The target is a histidine phosphatase family protein from Acidobacteriota, possibly a single domain of it. Its site spans helices, loops and a little strand, mixing hydrophobic side chains with charged ones.

Target sequence: MVAECYRPVLRDGAAKAPGTVLASPTVRVLYVLRHAKSDWSAMYGGVDHERPLNSRGLKAARTMGRKLAHRQALPDRILCSSAVRTRQTSELAVAAGNWNRTTILEPALYLASPGSVVDLLRDQADEANSILIVGHQPTCAELVRRLTGDDPPRFVTAAVACVHLDIASWSEVEPYCGRLAWFSTPLSED

Starting design, a 66-residue minibinder: MKKELTEKELEILFEFLYARIQNSSNPKRVLNDFVDDFTESNYPDIPISKEELKKILKEKIKKKLQ

In silico complex, binder last:
């Protein structure tokens, strides 16, 4: 049964006060970004967490930063796995796109299960209308499938999925609560 | 110049792969994505094919589960 995916968002519907120009949203936006291409050349002492981006990955991260800015798809809040490659992806995207946002490191996102990501999202403050998760495969694809009911396109490095969630509060995130609005890669035309 | 992957390097790759598998409902996709990421990096020149690496890593997964 899909009734839970269509649970109405019960908000007061009141227009926001002058300092907040919108009523409580009925749609929140989740961006899911897989880190860009990483460097395997040195094995980094057997410490996966420390593997950085390679040169193509550095370029792709900047490209995605500019693409999100051109789409006017700038997240209010960025939650990023603590791995070096995800930090670099996020920070390069922010800088290249001039997002003027801080990357928040969340060690719990390192190789996290999709359920752990949902738990983290449910704890987020409602002042953020949009959140970017910067993470890893397979979790990126599995998270999108859990939230939408459909497999996303192949989640290549530096790909980003935009998911519209039919929720008024982040505490309401649950399976089938949204739909895939768009999907973009470093090489795609937008 | 990289000539071959050593046994130590193969064990490191296996450990990285296995950590990802433990959090996934689709181990085959995880293996394929992992091997693609490694072999498509092309830095340094990779001395092993995707097929050979998949075979080795599948065998290590099988042994681990015993």

Every structure and outcome here is computed, and nothing has been measured. At the outset, the binder's first two helices lie against target W40 and M43, with polar contacts around them. Each round mutates the parent sequence, meaning the best binder so far.

Do I12M, S24T, R29K and D37E together raise predicted binding? They don't; they lower it. In the parent, binder I12 rests on target M43 and G46, S24 hydrogen-bonds to target E142, R29 grazes the surface, and D37 pairs with target R34. The substitutions look mild, but the variant has no reliable pose, and none can be singled out.

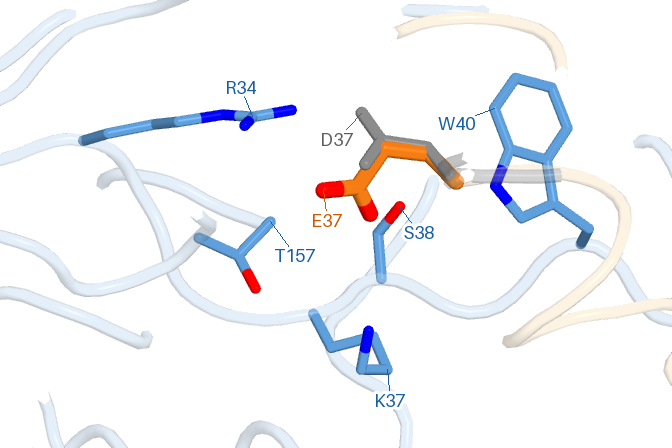
D37E near target R34, K37 and W40, with the variant laid onto the earlier pose, the old side chain gray, the new one orange and target residues blue. Here and below, any dashes link polar atoms that lie close in one sampled model; the discussion ignores those that don't recur across predictions.

Is the variant with E9R, L13P, D36N and D37N predicted to bind more tightly than the parent? No; modelled binding is far weaker, with no dependable pose. Binder E9 and L13 lie against target M43, and L13 also meets W40. Proline may disrupt the first helix, while the asparagines remove the charges that pair with target R154 and R34. Any of these could contribute.

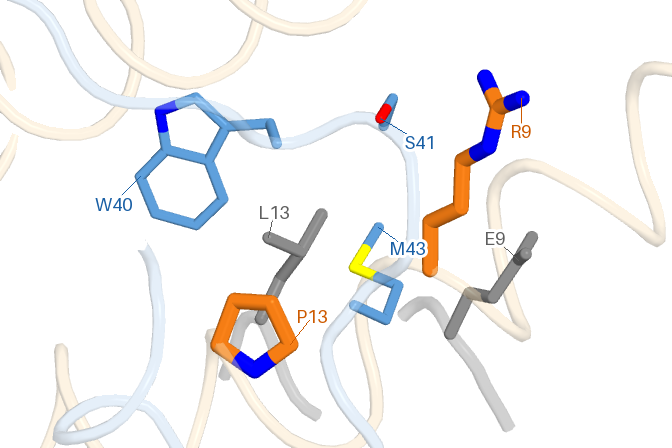
L13P and E9R beside target W40, S41 and M43, with the variant laid onto the earlier pose.

Does S41E favour or disfavour binding in the prediction? It disfavours it. Binder S41, in the second helix, only brushes target S38, W40 and N54. The glutamate variant cannot be placed with confidence, and such faint original contacts do not explain why.

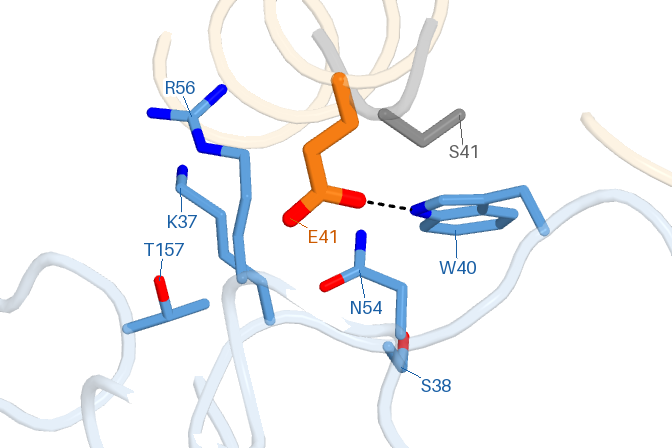
S41E near target S38, W40, N54 and R56.

Is predicted complex formation favoured or disfavoured by F16I? Disfavoured. Binder F16 lies across target W40, G46, V47 and D48, and the isoleucine variant has no trustworthy pose. A shorter, branched side chain probably cannot cover the surface that the flat ring does.

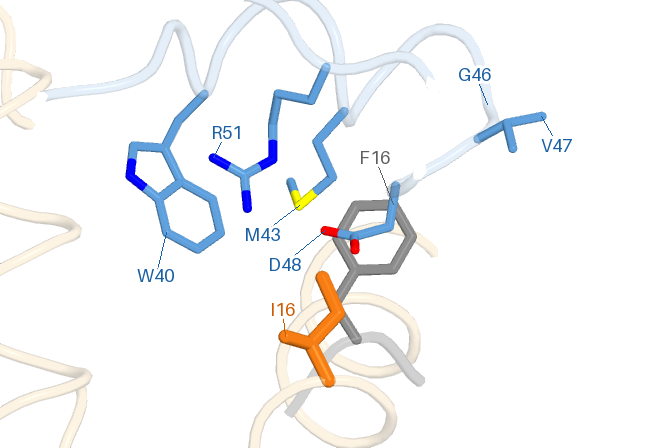
F16I beside target W40, G46, V47 and D48.

Does V30T raise predicted binding? It does, by a large margin. At binder position 30, in the second helix, both valine and threonine sit against target P138, and the variant gains a hydrogen bond from binder D33 to target Q137. Threonine keeps valine's shape while adding a hydroxyl, which may suit the polar surroundings of the proline. V30T joins the parent sequence.

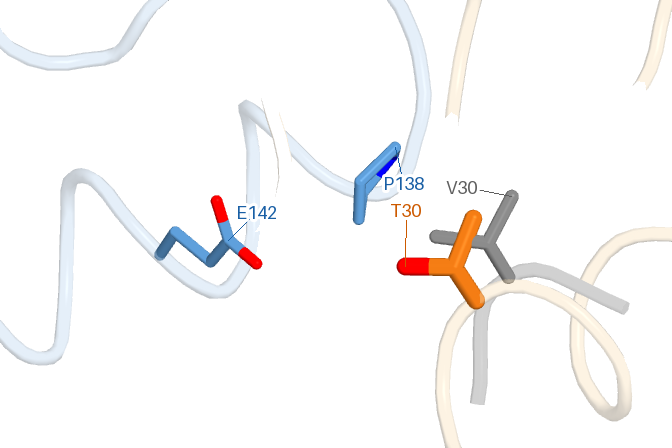
V30T beside target P138 and E142.

Is the S41H variant expected to bind more tightly than this new parent? No; its computed binding is much weaker. Binder S41 now makes backbone hydrogen bonds with target N54 and R56. Histidine leans on target K37 instead, and the backbone bond between binder E40 and target R56 also disappears. Losing these links plausibly costs more than the new packing returns.

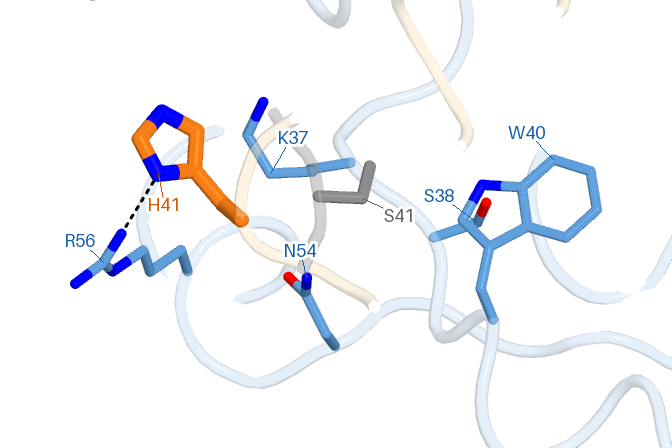
S41H near target K37, N54 and R56.

What does L13R do to predicted binding? It strongly disfavours it. Binder L13 nestles against target W40 and M43, and with arginine no convincing pose emerges. The likely cause is a charge placed on a hydrophobic patch.

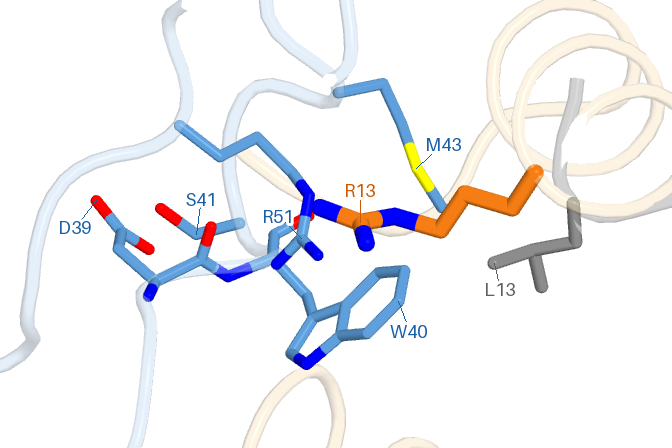
L13R beside target W40 and M43, with the variant laid onto the earlier pose.

Do L13I, F16I, A19E and Y43E together favour or disfavour the modelled complex? They disfavour it heavily, leaving the pose uncertain. Binder L13 and F16 both cover target W40, A19 skims target L111, and loop residue Y43 has a backbone hydrogen bond with target R56. F16I has already fared poorly alone, but the other mutations may add to the loss.

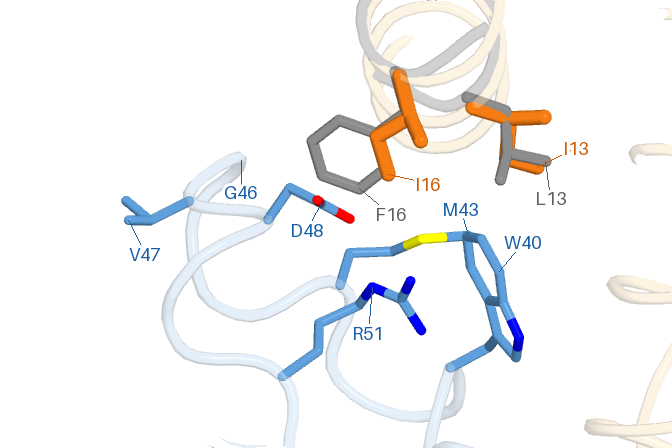
F16I and L13I near target W40, M43 and D48, with the variant laid onto the earlier pose.

Does N23I raise predicted binding? It does. Binder N23, in the first helix, hydrogen-bonds to the backbone of target L111 and touches S113, whereas isoleucine packs against L111 and P138. Binder R20 also reaches target P138, and binder S41 meets target W40. The added hydrophobic contact apparently outweighs the lost hydrogen bonds, which include those from binder D33 to target Q137 and binder S41 to target R56. N23I is carried forward.

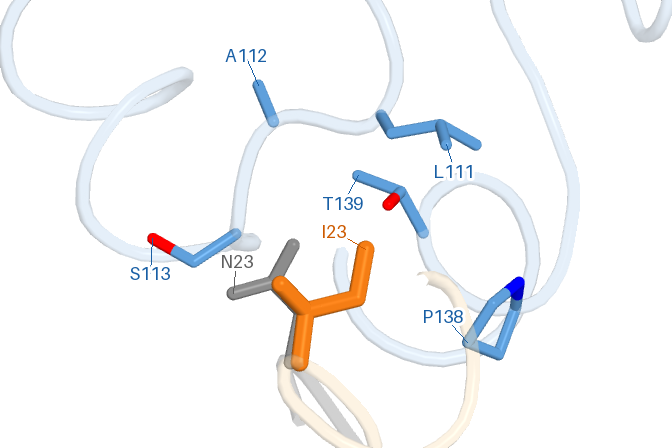
N23I among target L111, S113 and P138.

Does the N42V variant bind more tightly than the parent in the model? No; predicted binding is far weaker. Binder N42 has no lasting contact with the target, while valine touches target W40, so the contacts do not explain the drop. Valine may simply fit poorly at this end of the second helix.

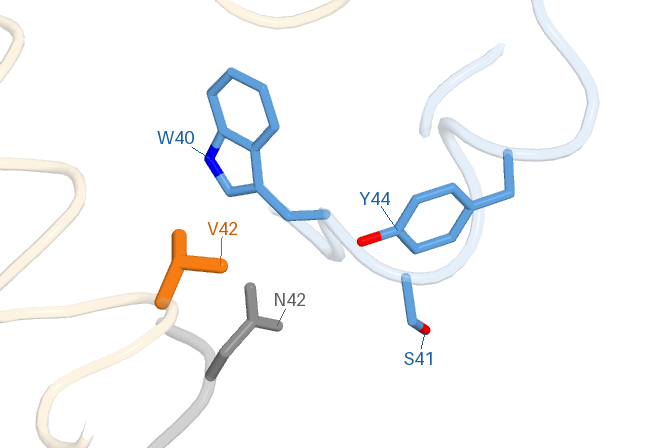
N42V near target W40, S41 and Y44.

Does F16I, tried on the present parent, favour or disfavour predicted binding? It sharply disfavours it. Isoleucine keeps phenylalanine's contacts with target W40 and D48 but loses V47. Binder R20 gives up its salt bridge to target D48 and its contact with L111, and comes near the like-charged target R34. Binder T30 leaves target P138. The ring seems to help seat the wider interface.

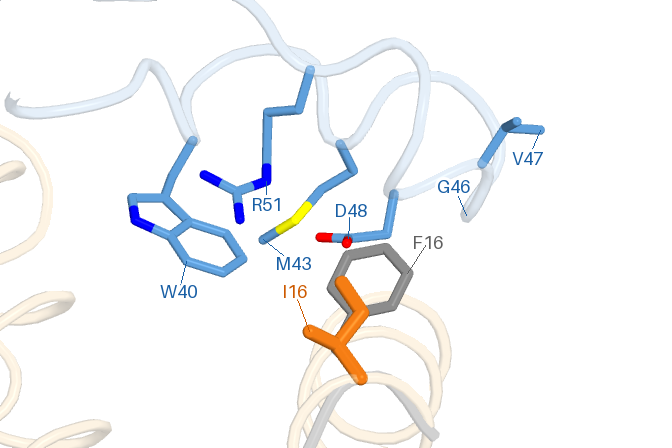
F16I beside target W40, V47 and D48.

Is predicted complex formation favoured or disfavoured by R20E, D33W, S41E and L65Q together? Favoured. Binder R20 pairs with target D48 but also sits near target R51 and R85. Glutamate gives up both the salt bridge and that repulsion, keeping contact with P138. Binder D33 hardly reaches the target, whereas tryptophan spreads over Q137, P138 and A141. Binder S41 touches target W40, while E41 hydrogen-bonds to it, rests on K37 and restores the backbone bond to R56. Position 65 stays clear of the interface.

Binder D37 also takes over from D36 in pairing with target R154. No single mutation can claim the gain, and S41E alone did worse on an earlier parent. All four are kept.

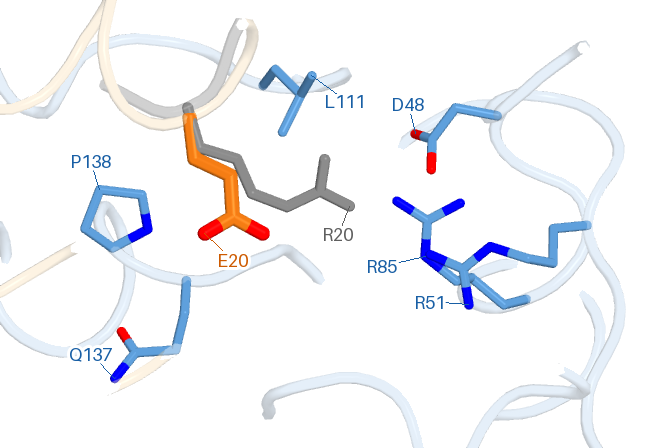
R20E near target D48, R51, R85 and P138.

Does F34V raise predicted binding? It doesn't; it lowers it greatly. Binder F34, in the second helix, packs against target W40, and the valine variant has no reliable pose. The small side chain probably leaves a gap beside the tryptophan.

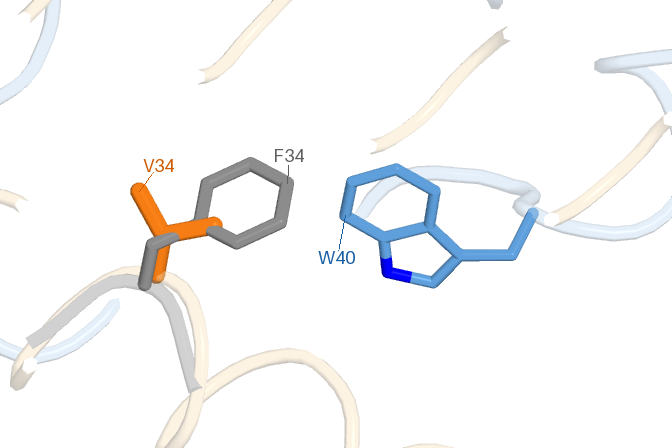
F34V beside target W40, with the variant laid onto the earlier pose.

Is the variant with K3R, E20R, R29K and F34Y predicted to bind more tightly than the parent? No; modelled binding is much weaker. Binder position 3 loses its hydrogen bond to target Y44, position 20 moves from target P138 to L111, and position 29 loses its salt bridge to target D151. Binder Y34 leaves target W40 and only grazes L111, perhaps because its hydroxyl is awkward to bury. A regained salt bridge from binder D36 to target R154 does not compensate, and the cost cannot be divided among the mutations.

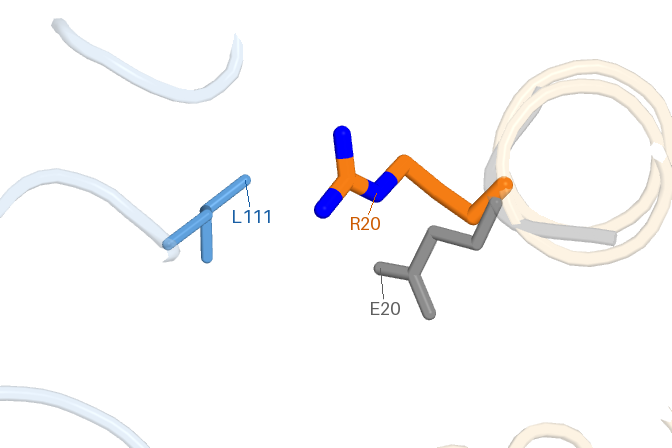
E20R beside target L111, with the old binder laid onto the new pose.

Do I12L, F34L, D36Q and D37N together favour or disfavour predicted binding? They strongly disfavour it, and no dependable pose remains. In the parent, binder I12 touches target M43, F34 meets target W40, and D37 bridges target R34 and R154, which D36 merely brushes. Losing the ring and the charge of D37 are plausible causes, though neither is isolated here.

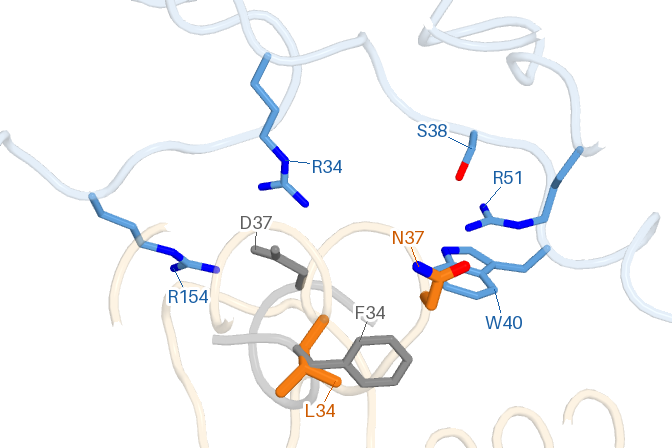
D37N and F34L near target R34, W40 and R154, with the variant laid onto the earlier pose.

The best design overall comes from round 12 and carries R20E, N23I, V30T, D33W, S41E and L65Q. It is predicted to bind far better than the start, with a confidently modelled interface.

Final sequence: MKKELTEKELEILFEFLYAEIQISSNPKRTLNWFVDDFTEENYPDIPISKEELKKILKEKIKKKQQ

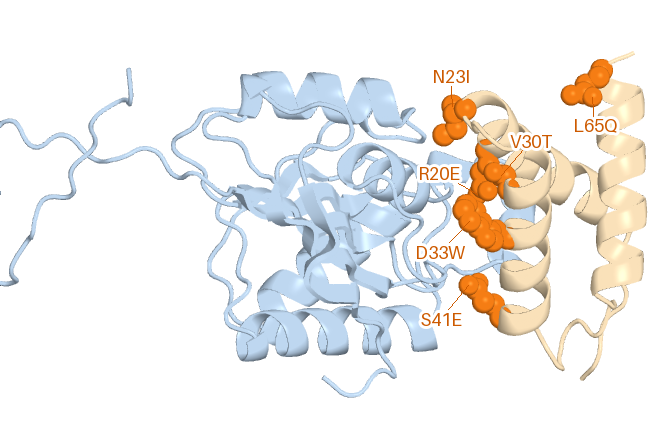
The whole final complex, with the target pale blue, the binder pale orange and the side chains that differ from the start as orange spheres.

What does this target want from a binder? The predictions favour a hydrophobic cluster around target W40 and M43, built from binder I12, L13, F16, F34 and F38. Single mutations support leucine at 13 and phenylalanine at 16 and 34. Around target P138, they favour threonine at binder position 30 and isoleucine at 23, which also reaches target L111. Binder W33, E20 and E41 do well as a set, without individual credit.

At the polar rim, the favoured design pairs binder D37 with target R34 and R154, binder E40 with target R154, and binder R29 with target D151. Binder S24 and S25 hydrogen-bond to target E142. These contacts are not tested separately.

The predictions argue against arginine at binder position 13, small branched side chains at 16 or 34, histidine at 41 and valine at 42. Every variant that alters binder D37 also does worse, though always alongside other mutations.